# Fitting a nanobody to the helix and strand surface of YciH

A binder for this site on the bacterial stress response translation initiation inhibitor YciH faces a mixed chemical problem. Small nonpolar side chains on a helix and a neighbouring strand lie among aspartate, lysine and arginine residues. Covering nonpolar surface is generally favorable, but stripping water from a charge or a backbone group is costly unless a new partner replaces it.

The target sequence is: MAKNSRLVYSSDTGRVPQPKKQAAAPTGDGIARVRREKKGRGGKTVTTISGLRLSAAELKTLASELKRKCGSGGSVVDGVIEIQGDKVDVVLAELAKRDYQAKRAGG

The starting nanobody is: QVQLVESGGGLVQAGGSLRLSCAASGFTFGDYFMAWYRQAPGKQRELVAAILGEDGAIYADFVKGRFTISRGNAKNTVYLQMNSLSVEDTAVYYCATSEAFGISRGMDYWGQGTQVTVSS

Backbone model:
């Protein structure tokens, strides 16, 4: 089985994203929740990311990078990033590379 | 009573290999991240590698493809295959786990550590 891909090695802990100290603070503990959810009548799997302390512009940029890394579509709605497919592991890795804190949430 | 027990450390010549093991118990493994950290004398503890899901992993830059983190078939065992070791890899290696993960956050639960010593 060819799913032995290691996440990108040389840039895994690359430039820590510029500090987000001045980001508009959402409520909560600042730990992103990454959820695998089903959406629509067909029950399609999506991956949602909520709880990030990022501005709207920063969220849009992050969502674009996540879509690219996941090879899938997605959007940002009301501060929540949605990525088509079951991409929880890829998303967690990308958030970690950017020094965000994250946890799995929901089922 | 989260328990983490490391093994597999020891003395090895530069260029050699070691495989570390971590036996974990006391929590629901699907809800927790598993990671290896290390601490050399006089230095801060630093992340080596973490498993972020079924297949996802992250590695520190100094690993440079030399180490591989993996999960055993039973999910409650985590391995660190260490190849091409150099003297700068000499450290105590710790297994760690937590429900939340971030490189700067650290982990909630730690093993006792296993010493790896690389001689030139």
């Amino acid at each position: 089985m060819a799913k032995n891909s290691r996440l990108v090695y040389s840039s895994d802990t690359g430039r820590v994203p510029q500090p987000k100290k001045q980001a508009a603070a959402p409520t909560g503990d600042g730990i992103a929740r990454v959820r695998r959810e089903k959406k629509g009548r067909g029950g399609k799997t999506v991956t949602t990311i909520s709880g990030l302390r990022l501005s709207a512009a920063e969220l849009k940029t992050l969502a674009s990078e996540l879509k690219r890394k996941c090879g899938s579509g997605g959007s940002v709605v009301d501060g929540v990033i949605e990525i088509q497919g079951d991409k929880v592991d890829v998303v967690l890795a990308e958030l970690a590379k950017r020094d965000y804190q994250a946890k799995r949430a929901g089922g | 009573q989260v328990q983490l027990v490391e093994s597999g450390g020891g003395l090895v010549q530069a260029g050699g290999s070691l495989r570390l093991s971590c036996a974990a118990s006391g929590f629901t493994f699907g809800d927790y991240f598993m990671a290896w950290y290390r601490q050399a004398p006089g230095k801060q503890r630093e992340l080596v590698a973490a498993i972020l899901g079924e297949d996802g992993a992250i590695y520190a830059d100094f690993v440079k493809g030399r180490f591989t983190i993996s999960r055993g078939n039973a999910k409650n065992t985590v391995y660190l295959q260490m190849n091409s070791l150099s003297v700068e890899d000499t450290a105590v290696y710790y297994c760690a786990t937590s429900e939340a993960f971030g490189i700067s956050r650290g982990m909630d639960y730690w093993g006792q550590g296993t010493q790896v010593t690389v001689s030139s």

All structures and binding effects described here come from computation, not experiment. Residues are numbered sequentially along each chain, not by an antibody scheme, and belong to the binder unless labelled as the target's.

At the start, F33 in CDR1 rests against target L92, A102 and K103. In CDR2, L52 meets target L92 and A93, while E54 and D55 form backbone hydrogen bonds to target D89. CDR3 reaches target I31, A96, D99, Q101 and A102. Each mutant is made from the running best, initially this design, and its mutations are carried forward only if it ranks higher.

## 1. G53M

G53M in CDR2 leaves computed binding about the same and is not kept. Like glycine, methionine only grazes target D89 and R104. The pose shifts, F33 leaves target A102, and L52 loses its contact with target A93 and its backbone hydrogen bond to target R104. The added bulk seems tolerated but unproductive.

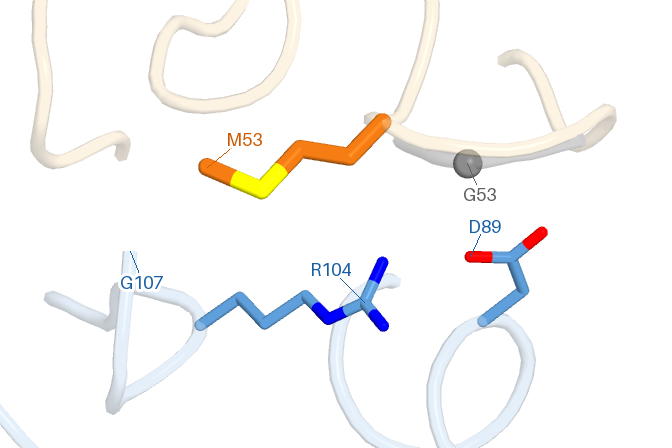
G53M is shown with the old side chain in gray, the new one in orange, and target D89, R104 and G107 in blue. Here and below, any dashes link polar atoms that lie close in one sampled model; only those that persist from model to model count as bonds in the text.

## 2. L52F+S104R

L52F+S104R is predicted to bind more tightly and becomes the running best. In a shifted pose, F52 in CDR2 keeps leucine's contacts with target L92 and A93 and extends to target A96, although the backbone hydrogen bond to target R104 disappears. In CDR3, serine's hydrogen bonds to target D99 give way to an arginine that lies against this aspartate and forms a salt bridge. Broader nonpolar coverage and charge pairing could both help, and this mutant does not separate them.

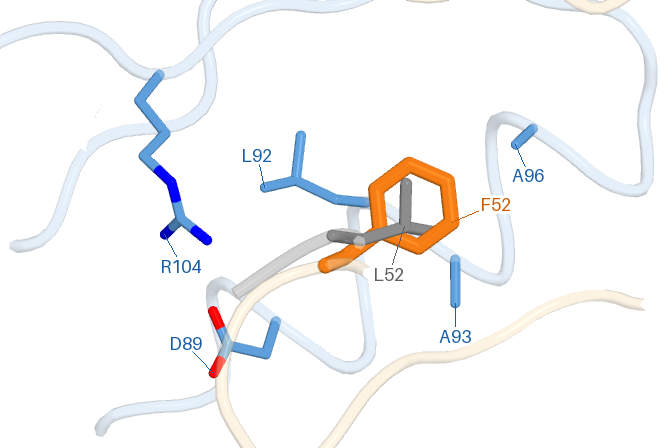
L52F is shown with target D89, L92, A93, A96 and R104.

## 3. M107L

Computed binding goes down with M107L. Neither methionine nor leucine at this CDR3 position touches the target consistently, so the contacts do not explain the loss. An effect of the branched side chain on loop shape is possible.

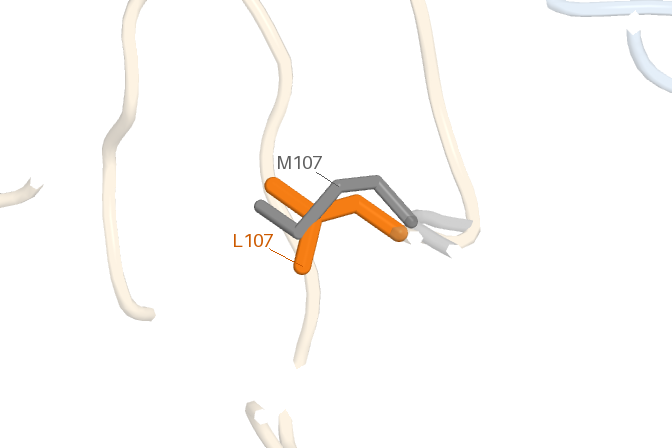
M107L is shown with the old binder laid onto the new pose and no target residue close enough to draw.

## 4. D55S

D55S ranks about level with the running best, so D55 stays. Serine preserves this CDR2 position's backbone hydrogen bond to target D89 and removes a negative charge close to that aspartate. The apparent repulsion may cost little, perhaps because water screens it.

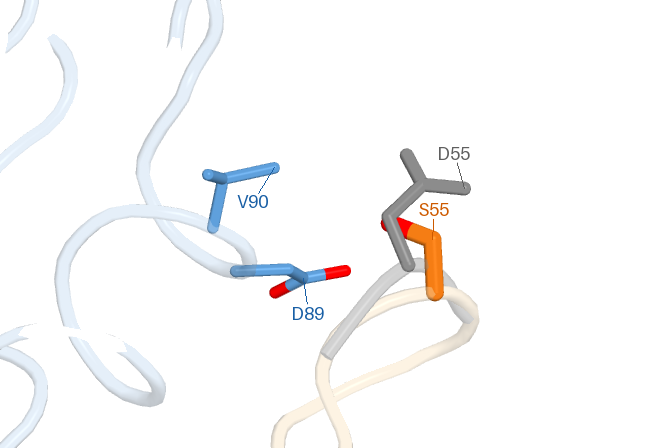
D55S is shown beside target D89 and V90.

## 5. F33Y

F33Y is predicted to bind more weakly. The CDR1 ring still lies against target L92 and K103 and gains a hydrogen bond to the backbone of target R104, but loses contact with target A102. The new bond may not repay the cost of dehydrating and accommodating a hydroxyl group.

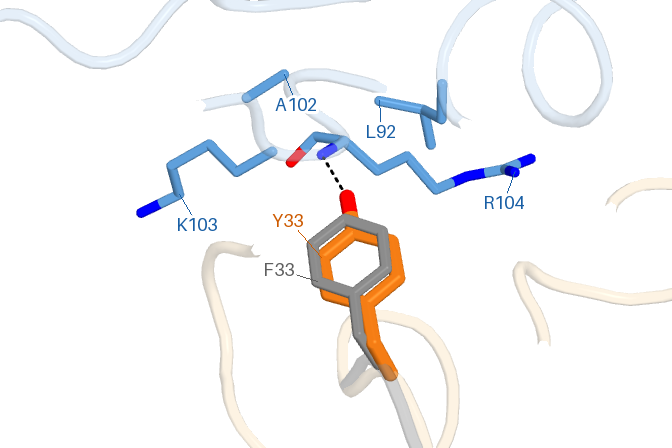
F33Y is shown among target L92, A102, K103 and R104.

## 6. I103V

I103V makes little difference to computed binding and is set aside. Both side chains sit at the fringe of the CDR3 interface, just brushing target A96 and D99, so removing one carbon probably sacrifices little buried surface.

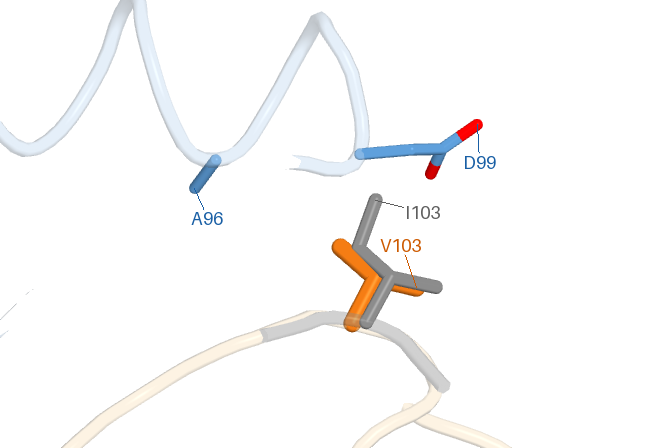
I103V is shown near target A96 and D99.

## 7. F33Y+R105V

F33Y+R105V ranks lower than the running best. The pose moves, and Y33 holds none of phenylalanine's contacts. In CDR3, R105 hydrogen-bonds to and lies along target Q101, whereas valine touches target I31 instead. Binder E99 gains a salt bridge to target K103, but binder R104 loses its bridge to target D99. Since F33Y is unfavorable alone, valine's share of the loss is unclear.

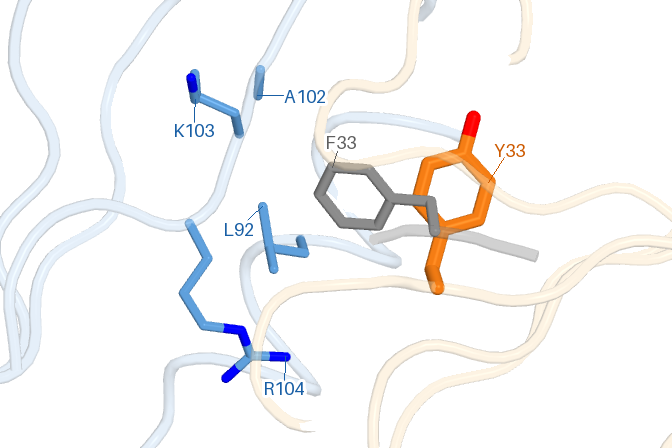
F33Y is shown with target L92, A102, K103 and R104.

## 8. R105G

With R105G, the nanobody is predicted to bind worse. Glycine gives up arginine's hydrogen bond and close contact with target Q101, leaving only a glancing approach. This single mutation suggests that the long side chain is useful, although glycine may also loosen CDR3.

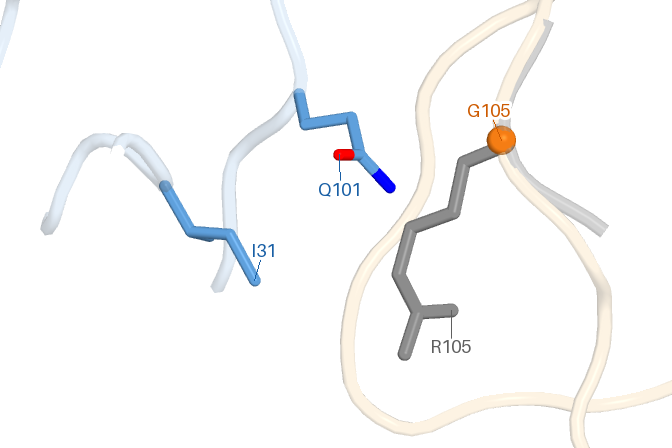
R105G is shown beside target I31 and Q101.

## 9. F52D

Computed binding drops sharply with F52D. Phenylalanine covers target L92, A93 and A96, but the mutant cannot be placed reliably, so its contacts are unknown. A short carboxylate is plausibly a poor match for this nonpolar helix face, especially with target D89 nearby.

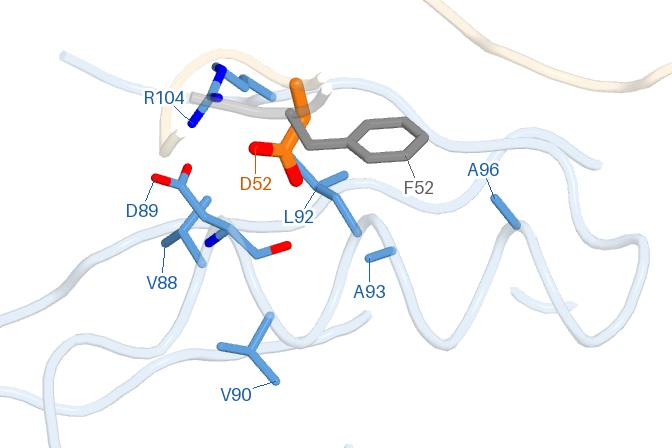
The F52D mutant is laid onto the earlier design's pose, with target V88, D89, V90, L92, A93, A96 and R104.

## 10. G56R+F101V

G56R+F101V is predicted to bind more weakly. Where glycine in CDR2 scarcely reaches the helix, arginine lies across target D89, V90 and A93. In CDR3, V101 retains phenylalanine's contact with target A96 and its backbone pairing with target A102, and adds packing against target L92 and A102.

The pose shifts and binder E99 forms a salt bridge with target K103, but F33 leaves target L92 and K103, and E54 loses its backbone bond to target D89. These losses may outweigh the gains, though neither mutation can be blamed alone.

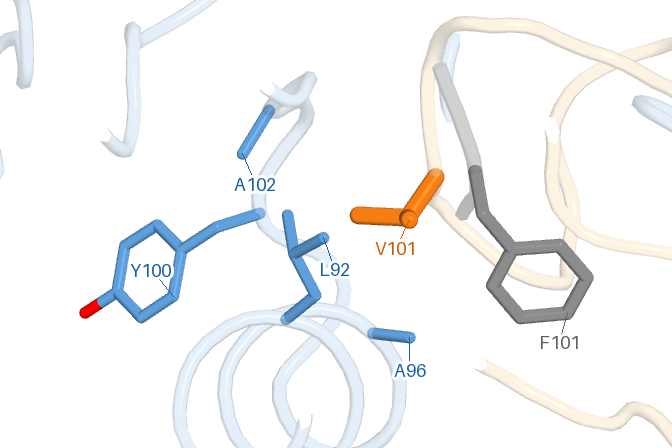
F101V is shown with target L92, A96, Y100 and A102, with the old binder laid onto the new pose.

## 11. T28N

T28N ranks higher and joins L52F and S104R in the running best. Neither residue at this CDR1 position makes lasting contact with the target, so the benefit is presumably indirect. F52 gains contact with target D89 and R104, and binder E99 forms a salt bridge with target K103. Meanwhile, F33 leaves target K103 and F52 leaves target A93. Which of these changes matters is unresolved.

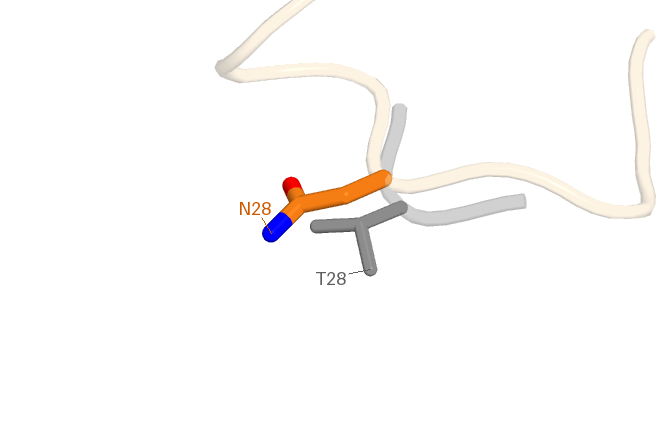
T28N is shown with no target residue close enough to draw.

## 12. F52V+G56A

Computed binding goes down with F52V+G56A. Valine trades the ring's packing against target D89, L92 and R104 for contact with target A93 and a backbone hydrogen bond to target R104. In the shifted pose, A56 settles against target D89 and I103 against target A96. Losing aromatic coverage is a plausible cause, consistent with F52D, but it is not isolated here.

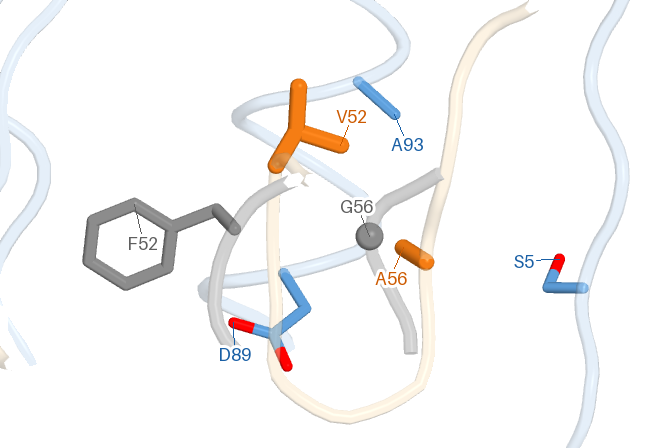
F52V+G56A is shown with target S5, D89 and A93, with the old binder laid onto the new pose.

## 13. I103Y+R105T

I103Y+R105T is predicted to bind far worse. In the running best, I103 now shares a backbone hydrogen bond with target A96. Tyrosine loses it and only skims target A96, K97 and D99 as the pose moves. Threonine still touches target Q101, as arginine does. The bulky ring may displace CDR3, but the shorter residue at 105 could also contribute.

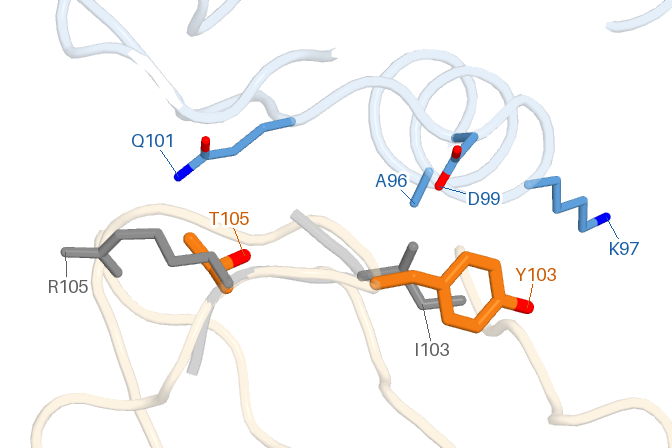
I103Y+R105T is shown with target A96, K97, D99 and Q101, with the old binder laid onto the new pose.

## 14. G56S

G56S leaves computed binding essentially unchanged and is not carried forward. Serine makes firmer contact with target D89 than glycine does. As the pose shifts, F33 regains target K103 and F52 exchanges target R104 for target A93. E54 loses its backbone bond to target D89, while D55 no longer crowds that like charge. The gains and losses appear to cancel.

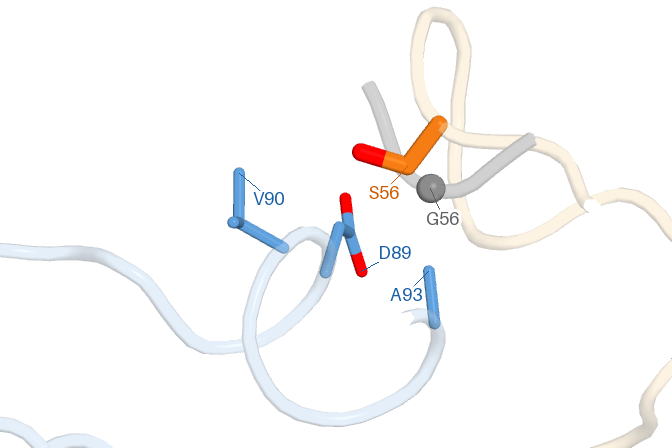
G56S is shown beside target D89, V90 and A93.

## 15. R104N

The binder mutation R104N is predicted to weaken binding. Asparagine hydrogen-bonds to target D99 but lacks arginine's salt bridge and packing, which suggests that a long cation suits this aspartate better than a short neutral group. Other changes may contribute: I103 loses its backbone bond to target A96, F52 moves from target R104 to target A93, and F33 gains target A102 and K103.

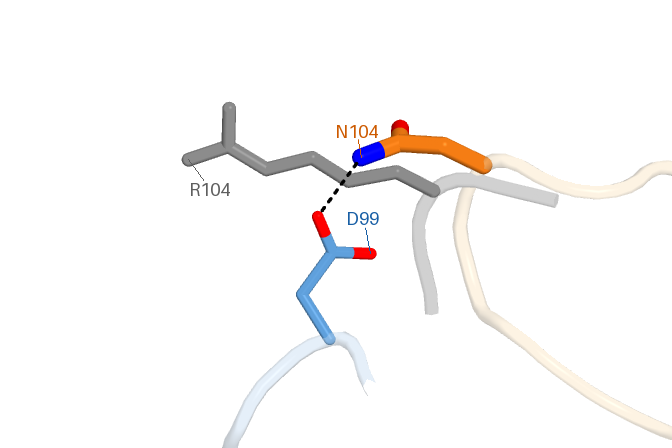
Binder R104N is shown with target D99.

## 16. G30F

G30F ranks far lower. The backbone hydrogen bond from this CDR1 position to target R104 survives, but the ring adds no contact. The pose shifts, with F52 leaving target R104 and I103 losing its bond to target A96, although F33 gains target A102 and K103 and F52 gains target A93. These exchanges also occur with R104N and hardly explain so large a drop. Glycine may permit a loop shape that phenylalanine disfavors.

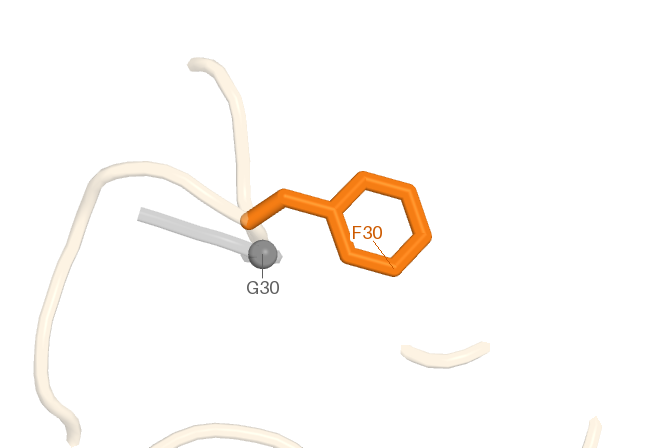
G30F is shown with no target residue near enough to draw.

## 17. F101L+R104S

F101L+R104S is predicted to bind worse. Leucine preserves the contact with target A96 and the backbone pairing with target A102. Serine replaces the salt bridge to target D99 with hydrogen bonds, while I103 gains contact with target A96 and K97 and a backbone bond to target D99. By analogy with R104N, losing arginine is a likely cause, though a cost from F101L cannot be excluded.

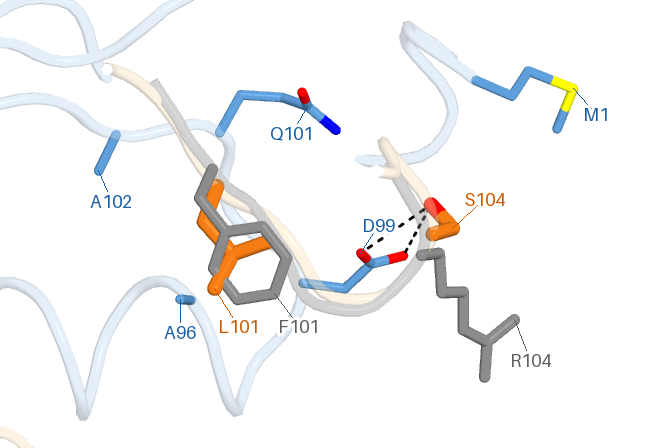
F101L+R104S is shown with target M1, A96, D99, Q101 and A102.

## 18. G56V

Computed binding goes up with G56V, which enters the running best. Glycine only brushes target D89 and A93, whereas valine sits against target D89 and V90. The pose shifts, and F33, F52, E54 and D55 change their contacts just as they do with G56S. Because serine brings no clear benefit, the added nonpolar contact with target V90 is a reasonable explanation. Arginine also reaches that residue, but its effect is entangled with F101V.

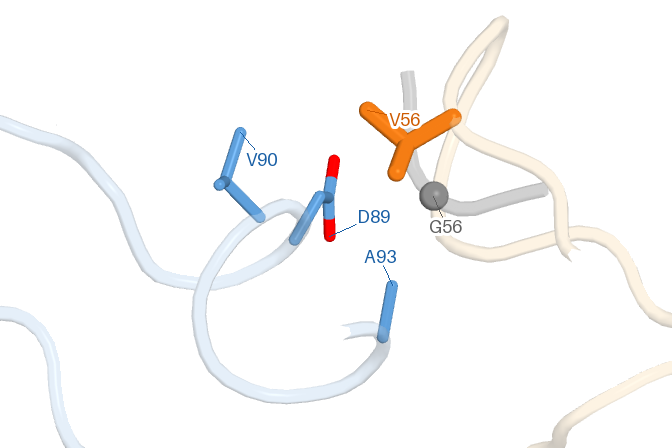
G56V is shown with target D89, V90 and A93, with the old binder laid onto the new pose.

## 19. G53K

G53K is predicted to bind far more weakly. Glycine lies just within reach of target D89 and R104, while lysine makes a backbone hydrogen bond to target D89 in an altered pose. That contact does not explain the loss. Since methionine is tolerated in the starting design, positive charge near target R104 may matter more than size, although the two backgrounds differ.

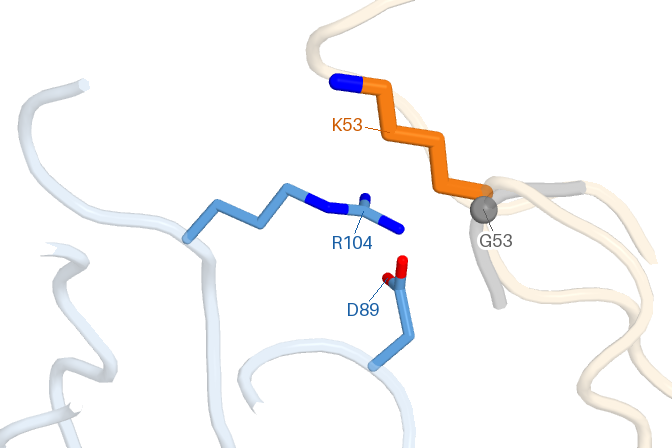
G53K is shown with target D89 and R104.

## What the target wants from a binder

The best design overall is mutant 18, which carries T28N+L52F+G56V+S104R and is predicted to bind far better than the start, with a confidently modelled interface.

Its sequence is: QVQLVESGGGLVQAGGSLRLSCAASGFNFGDYFMAWYRQAPGKQRELVAAIFGEDVAIYADFVKGRFTISRGNAKNTVYLQMNSLSVEDTAVYYCATSEAFGIRRGMDYWGQGTQVTVSS

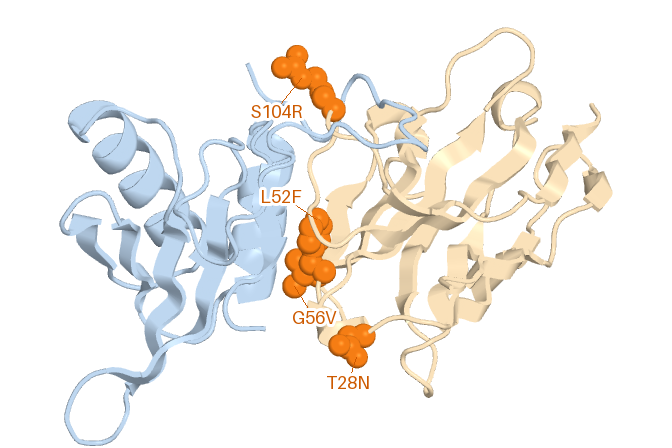
The final complex is shown with the target in pale blue, the binder in pale orange, and the side chains that differ from the start as orange spheres.

The predictions favor nonpolar coverage of the target helix. Aromatic F52 lies over target D89, L92 and A93, compact V56 meets target D89 and V90, and position 33 prefers phenylalanine to tyrosine against target L92 and K103. F101 touches target A96 and pairs its backbone with target A102. I58, against target A93 and K97, and A100, against target I31, extend this surface but are untested.

In CDR3, the predictions favor long, positively charged side chains: R105 beside target Q101, and arginine at binder position 104. The latter forms a salt bridge with target D99 in earlier models, although this is not among the final model's steady contacts. N28 and M107 are preferred without touching the target consistently.

The clearest changes to avoid are an acid at 52, a bulky ring at 30, lysine at 53 and the pair I103Y+R105T. Retaining glycine at 30 and 53 is the conservative choice, and an added hydrogen bond alone is no assurance of better predicted binding.